The target is a cupin domain-containing protein from Bacteroidales, possibly a single domain of it: MTRMGQTYADLLQYRPIFEERRWGEYKVVNTAEFSNGYKSITKQLKIKSDKSISYQLHRHRNEVWTFIDGEGVLVLDDIRSVVSRGDTVTIKKGVKHVIIAELYKIIKGYIIMCPFIILEIV

The starting binder is a nanobody (VHH) of 120 residues: QVQLQESGGGLVQPGGSLRLSCAASGLTFEPERESWYRQAPGKERELVATTYVAVNITQYADSVKGRFTISRDNAKNTVSLQMNSLKPEDTAVYYCNLEADVGDRYYDYWGQGTQVTVSS

Backbone model:
Amino acid sequence: MTRMGQTYADLLQYRPIFEERRWGEYKVVNTAEFSNGYKSITKQLKIKSDKSISYQLHRHRNEVWTFIDGEGVLVLDDIRSVVSRGDTVTIKKGVKHVIIAELYKIIKGYIIMCPFIILEIV
Amino acid sequence: QVQLQESGGGLVQPGGSLRLSCAASGLTFEPERESWYRQAPGKERELVATTYVAVNITQYADSVKGRFTISRDNAKNTVSLQMNSLKPEDTAVYYCNLEADVGDRYYDYWGQGTQVTVSS
Repeated sequence: MTRMGQTYADLLQYRPIFEERRWGEYKVVNTAEFSNGYKSITKQLKIKSDKSISYQLHRHRNEVWTFIDGEGVLVLDDIRSVVSRGDTVTIKKGVKHVIIAELYKIIKGYIIMCPFIILEIV
Repeated sequence: QVQLQESGGGLVQPGGSLRLSCAASGLTFEPERESWYRQAPGKERELVATTYVAVNITQYADSVKGRFTISRDNAKNTVSLQMNSLKPEDTAVYYCNLEADVGDRYYDYWGQGTQVTVSS
């Protein structure tokens, strides 16, 4: 359904948000809003060989990572494990994490960022 | 201002050893990763070894595994590359690299390079 003030062409020009980073790239492939006001974002990621995302945590979201290609090392609050195609990992709010691609391997995967709180429900 | 200075390069015979060092000055933050790269004449620069500082994970190019060892001295802000069993194909200029994300800013520092020549 088109709201007043938007054209049909505007809706057809929707494109996933895409960003290149020093470590690779990501593309937003889906967003969803739940009845309680929470939102989820699904990203497709590629991590270049011998690169990693920053070692970080998120206070307001969980992440579910599904690995579809490549292999690397996952560190969750200083605990190391190997990740490869077919693995699924849940990263809870507040957990420090990094994924390091193995040399000569590109990691491809999906991140579902949900649940996270953007707005409080009044 | 961060500055990187390599040392320890030189001429060595096949099978010999060298130890490269990279001293970082002006560093006020913990690096994300420190690496050694090399570039031979007529070739592209290639990664040799890297260490992810906060998690103490190291990676090596296949061509140097078992022969080269990267290490870091946090007290001196130096990263070193011990090169054993050197081969003529290891001849290159070796560069120290330091990468960091501080807040939203990305930092990428390079040294001037040090020549390593392996020749009989």

The site on the target combines strand residues, including the hydrophobic V73, V75, V98 and I100 and the charged R80, with loops bearing R21 and R22; D50, K51, S52, S54 and Y55; and L103 and Y104. Numbering runs sequentially along each chain and does not follow an antibody scheme. All structures and binding effects described here come from computational prediction, not from measurement.

## Trial 1: R33T and V55D

In the starting design, binder R33 in CDR1 forms a salt bridge with target D50 and a hydrogen bond to its backbone, while lying near the like charge of target K51. Binder V55 in CDR2 rests against target Y55 and V75 and makes a backbone hydrogen bond to target R80. Together, R33T and V55D are expected to hurt. The variant cannot be placed reliably on the target, so its contacts are unknown. Losing the salt bridge or bringing a carboxylate to a hydrophobic patch could each be responsible.

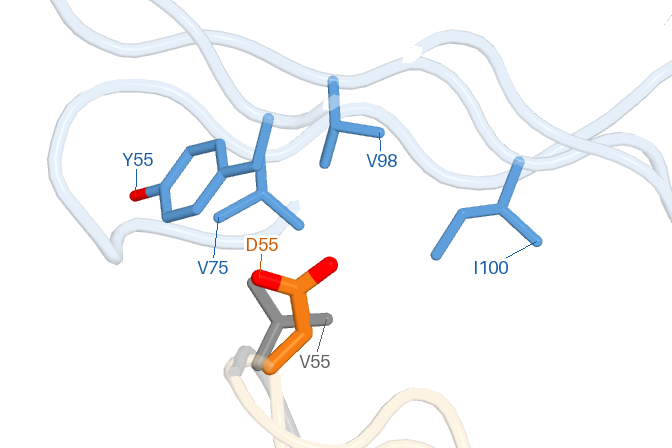
V55D overlaid on the earlier pose near target Y55, V75, V98 and I100, with the old side chain gray, the new one orange and target residues blue. The close-ups each come from a single predicted structure, whose polar contacts are dashed; the text goes by what most predictions agree on, which may be fewer bonds.

## Trial 2: V55F

V55F keeps the binder's contact point with target Y55 and V75 hydrophobic but makes it much larger. The edit is predicted to be damaging, and no dependable binding position emerges. A phenyl ring may be too bulky for a residue whose backbone also has to lie close to target R80.

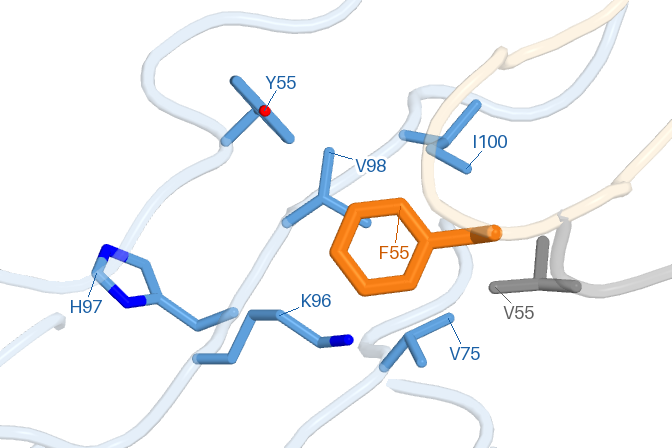
V55F among target Y55, V75, V98 and I100.

## Trial 3: Y52E and V55I

Binder Y52 in CDR2 lies against target S52 and I100 and hydrogen bonds to the backbone of target D50. Y52E replaces its ring with an acid, while V55I adds a carbon beside target Y55 and V75. The pair is expected to hurt, leaving the starting design as the running best. The modelled complex is too uncertain to read. A negative charge near target D50 and I100 seems the harsher change, but the isoleucine may also contribute.

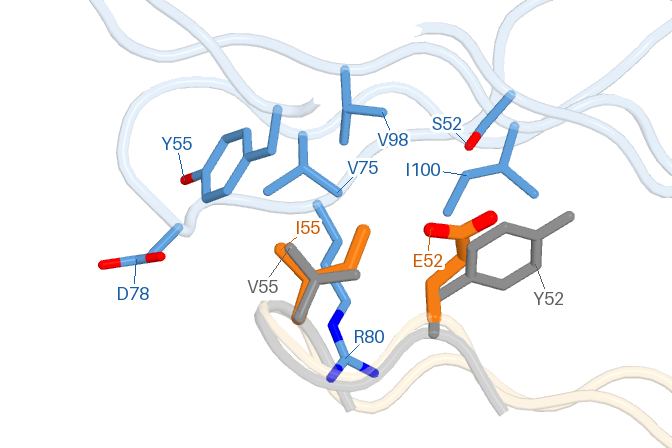
Y52E and V55I overlaid on the earlier pose, with target S52, Y55, V75, R80 and I100.

## Trial 4: Y52F

Y52F removes only the hydroxyl from the binder tyrosine that touches target D50, S52 and I100. This edit is predicted to be advantageous and joins the running best.

The hydrogen bond to the target D50 backbone disappears, and F52 nestles against target D50, K51, S52 and I100. Elsewhere, binder E32 gains a hydrogen bond to target S54, binder R33 meets target K51 and binder A54 meets target Y55, while binder Q59 loses touch with target L103. The ring appears to be the useful part of this side chain, and it may settle more closely without a hydroxyl to accommodate.

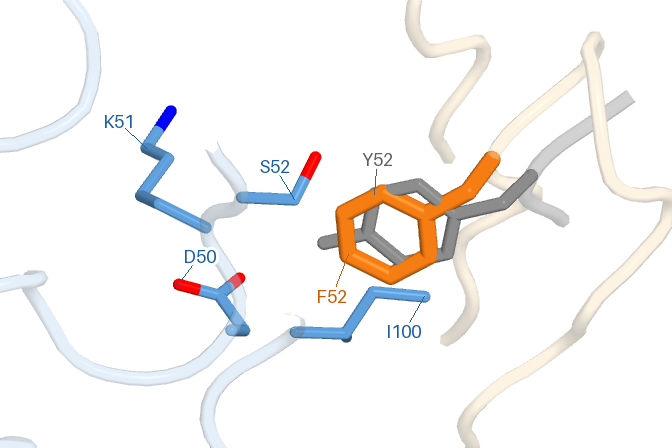
Y52F with target D50, K51, S52 and I100.

## Trial 5: R33D

R33D reverses the charge of the binder residue that pairs with target D50 and leans on target K51. It is expected to hurt badly, and the prediction yields no trustworthy pose. Although an acid might complement target K51, the pairing with target D50 seems to matter more, and aspartate would turn that attraction into repulsion.

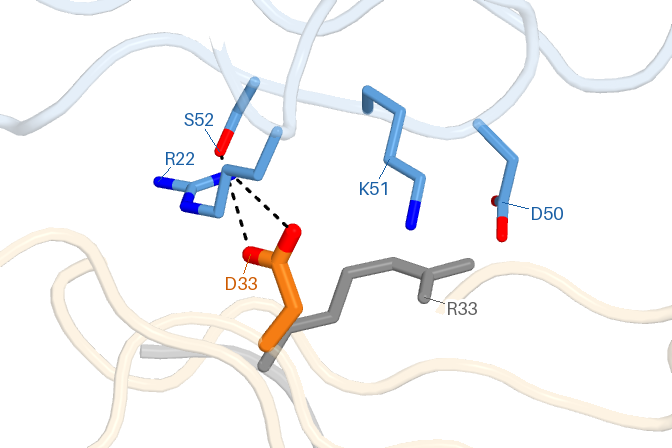
R33D with target R22, D50, K51 and S52.

## Trial 6: E32D and Q59P

In the running best, binder E32 in CDR1 has a salt bridge to target R22 and a hydrogen bond to target S54, and binder Q59 in CDR2 hydrogen bonds to the backbone of target A101. Combining E32D with Q59P is expected to help, and both edits are carried forward.

D32 keeps both polar interactions and also sits snugly against target R22 and S54. P59 gives up the hydrogen bond and only grazes target D50. Meanwhile, binder T50 now touches and hydrogen bonds to target D50, and binder D101 gains a salt bridge to target R21. The shorter acid may draw CDR1 closer, or the proline may adjust the strand beside binder T50. Neither edit is tried alone, so the gain belongs to the pair.

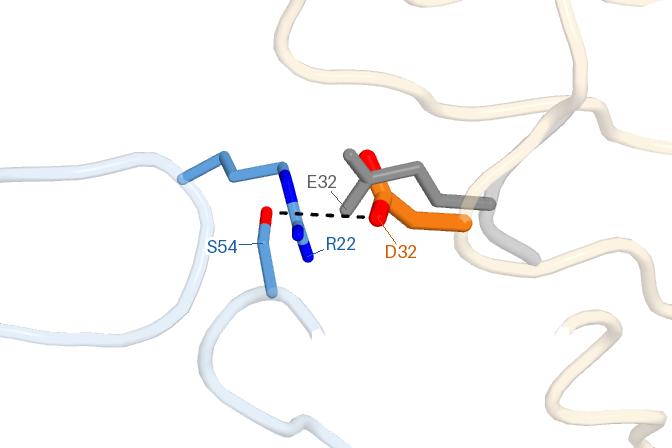
E32D with target R22 and S54.

## Trial 7: R33K

R33K keeps a positive charge where the binder arginine engages the side chain and backbone of target D50 and rests on target K51. The substitution is predicted to be severely damaging. K33 retains the salt bridge and hydrogen bond, but it no longer packs against target K51 while staying near its charge. The bridge from binder D101 to target R21 also goes. Arginine's flat guanidinium group may supply packing that lysine cannot, though these modest contact changes do not fully explain so large a drop.

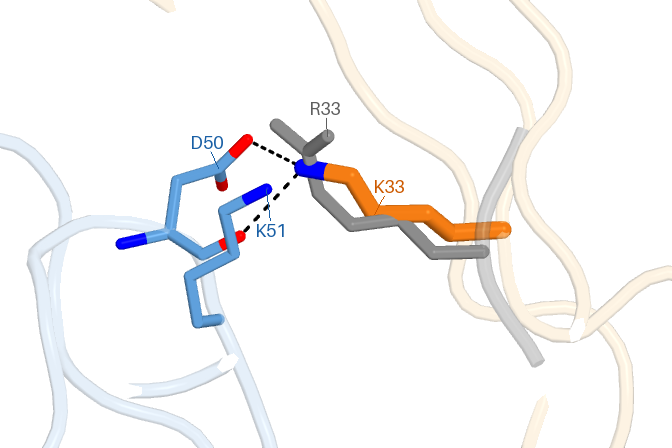
R33K with target D50 and K51.

## Trial 8: Y106D

Binder Y106 in CDR3 lies against target R22, and Y106D exchanges its ring for a small acid. The edit is expected to help, and the variant becomes the running best.

D106 touches both target R21 and R22, forming a salt bridge with the first and a hydrogen bond to the backbone of the second. Binder D101 picks up a hydrogen bond to target S54, although binder D32 loses its packing against target R22. The likely benefit is that an acid complements this pair of target arginines in a way the neutral ring does not.

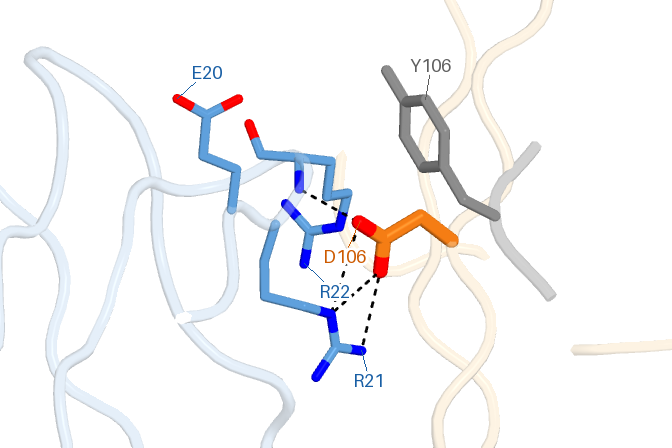
Y106D with target E20, R21 and R22.

## Trial 9: T50R

Binder T50 in CDR2 touches target D50 and hydrogen bonds to it, and T50R puts a long, positive side chain there. The result is predicted to be highly damaging.

R50 does form a salt bridge with target D50 and a hydrogen bond to its backbone, but binder R33 loses those same interactions and turns to target S52. Binder D32 also loses its salt bridge to target R22. The new arginine appears to displace the existing one, so a pairing that looks attractive alone disrupts the surrounding network.

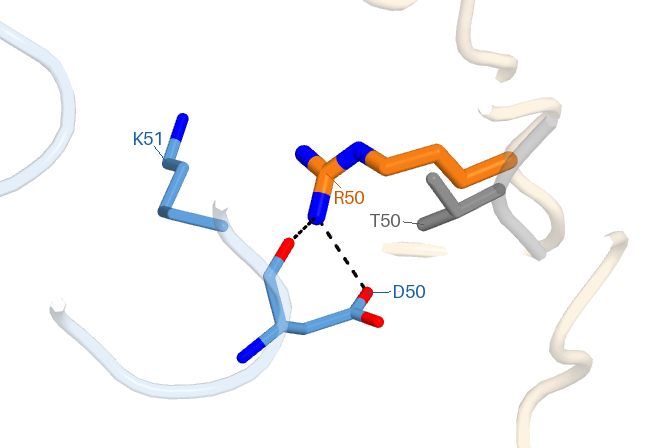
T50R with target D50 and K51.

## Trial 10: R105S

Binder R105 in CDR3 only brushes target R21, and R105S removes its charge and most of its length. This is predicted to be tolerated, with no clear gain, so the running best keeps R105. Serine makes equally marginal contact with target R21, suggesting that this side chain contributes little.

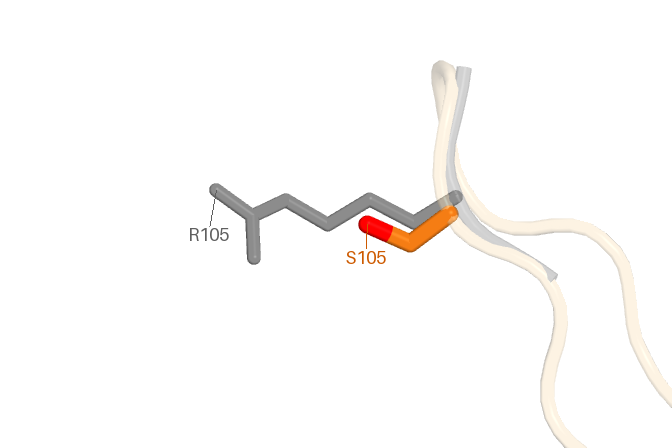
R105S, with no target residue near enough to be drawn.

## Trial 11: F52L

F52L substitutes a branched aliphatic side chain for the binder ring that spans target D50, K51, S52 and I100. It is expected to hurt greatly. No reliable complex is obtained, but hydrophobicity alone seems insufficient here: leucine probably lacks the broad, flat face needed to cover this surface.

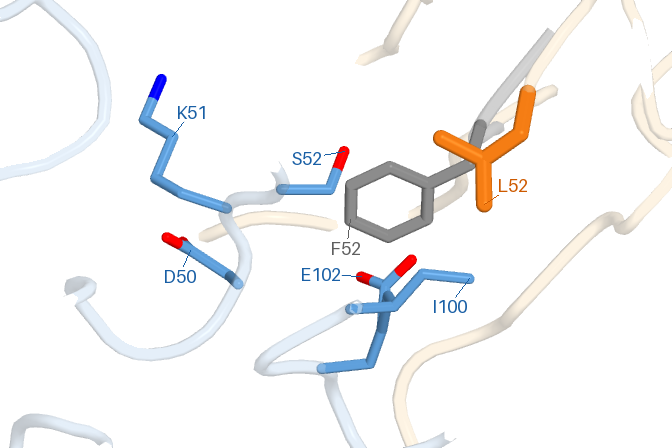
F52L with target D50, K51, S52, I100 and E102.

## Trial 12: F52E and V55E

These edits put acids at binder F52, which covers target D50 to S52 and I100, and binder V55, which meets target Y55 and V75. The combination is predicted to be very damaging, and the binder's placement becomes uncertain. Burying carboxylates against a largely nonpolar surface is a plausible cause, consistent with the earlier acids at these positions, although none of them is tested alone.

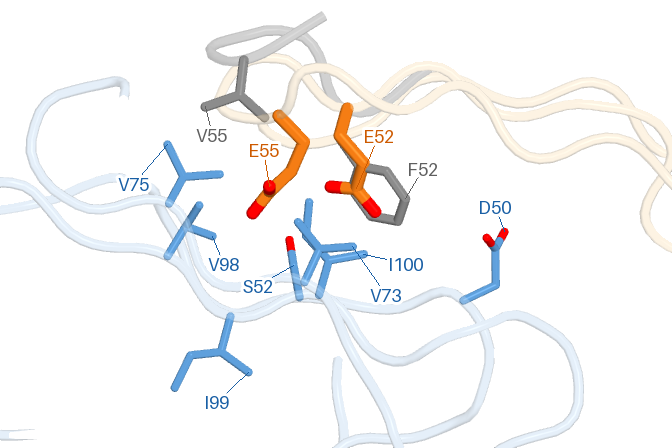
F52E and V55E overlaid on the earlier pose, with target D50, S52, V73, V75, V98 and I100.

## Trial 13: E99L and G103R

In CDR3, binder E99 forms salt bridges with target R22 and K51, while binder G103 has only glancing contact with target R21. E99L and G103R together are expected to hurt substantially. With no credible pose, the reason can only be inferred. Both edits make the loop less negative opposite a basic surface, and replacing glycine may also restrict its shape. Their separate effects are unknown.

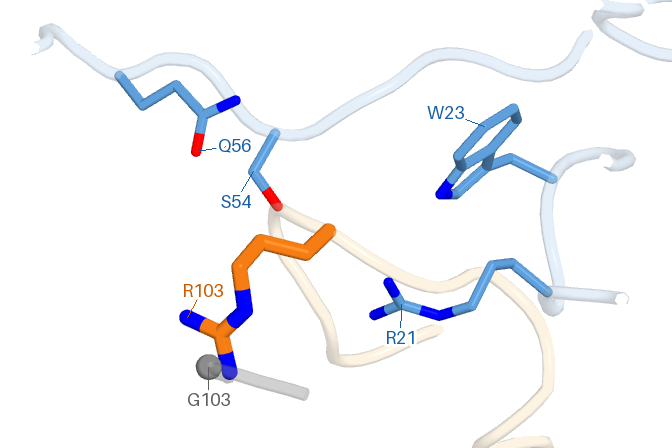
G103R overlaid on the earlier pose, with target R21, W23, S54 and Q56.

## Trial 14: R105K

R105K preserves the charge of the binder residue that skims target R21. It is expected to make little difference and is not kept. Lysine also scarcely reaches target R21, which agrees with the serine result in suggesting a peripheral position.

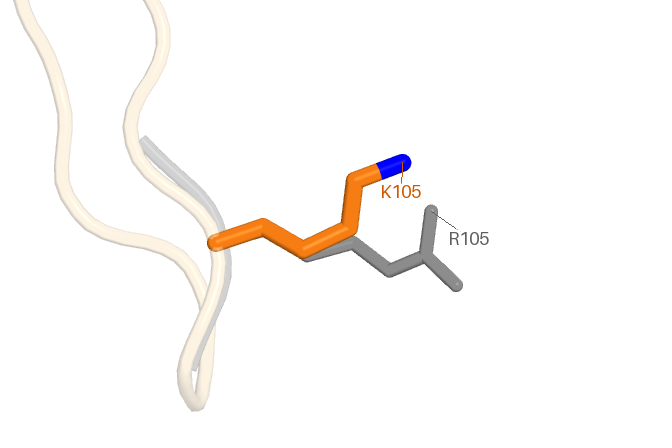
R105K, with the old binder overlaid on the new pose and no target residue near enough to be drawn.

## Trial 15: D104N

Binder D104 in CDR3 makes slight contact with target R21, and D104N neutralizes it while keeping its size. The edit is predicted to be tolerated without a clear benefit, so the running best is unchanged. N104 rests against target Q6 instead. The charge is probably dispensable because the aspartate is not part of a salt bridge with the target.

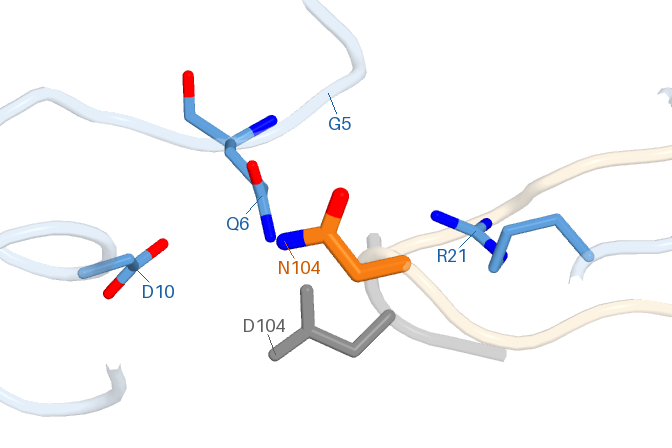
D104N, with the old binder overlaid on the new pose, near target G5, Q6, D10 and R21.

## The final design and what the target favors

The overall best design carries E32D, Y52F, Q59P and Y106D: QVQLQESGGGLVQPGGSLRLSCAASGLTFEPDRESWYRQAPGKERELVATTFVAVNITPYADSVKGRFTISRDNAKNTVSLQMNSLKPEDTAVYYCNLEADVGDRDYDYWGQGTQVTVSS

It is predicted to be a large improvement on the starting design, and its interface is modelled with confidence.

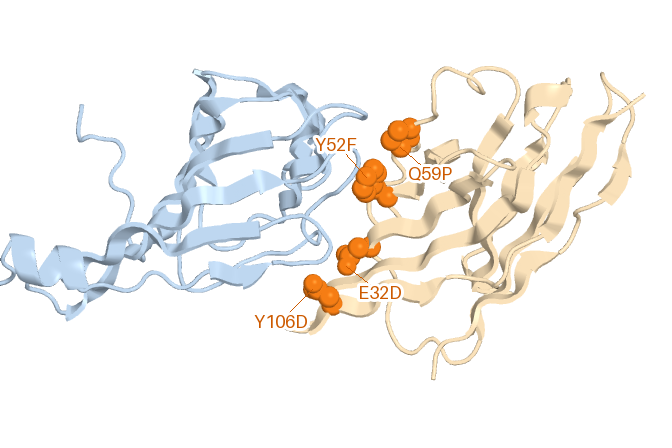
The whole final complex, with the target pale blue, the binder pale orange and the side chains that differ from the start as orange spheres.

The predictions favor a binder that matches three neighboring surfaces. The hydrophobic patch around target Y55, V75 and I100 is covered by CDR2, with phenylalanine at 52, a compact valine at 55, and A54 and I57 alongside. Binder V55 and N56 add backbone hydrogen bonds to target R80. Target D50 is best served by arginine at binder position 33, supported by the small, polar T50 and by framework L47, which also reaches target L103. The basic surface of target R21, R22 and K51 favors acids placed to form direct salt bridges, as binder D32, E99, D101 and D106 are.

The predictions argue against replacing binder R33, even with lysine, adding a competing arginine at 50, exchanging the ring at 52 for leucine, or placing a bulky ring at 55. On the evidence of combined edits only, they also disfavor acids at 52 and 55 and a more positive CDR3 at 99 and 103. Binder positions 104 and 105 accept the substitutions tried, with little expected effect on binding.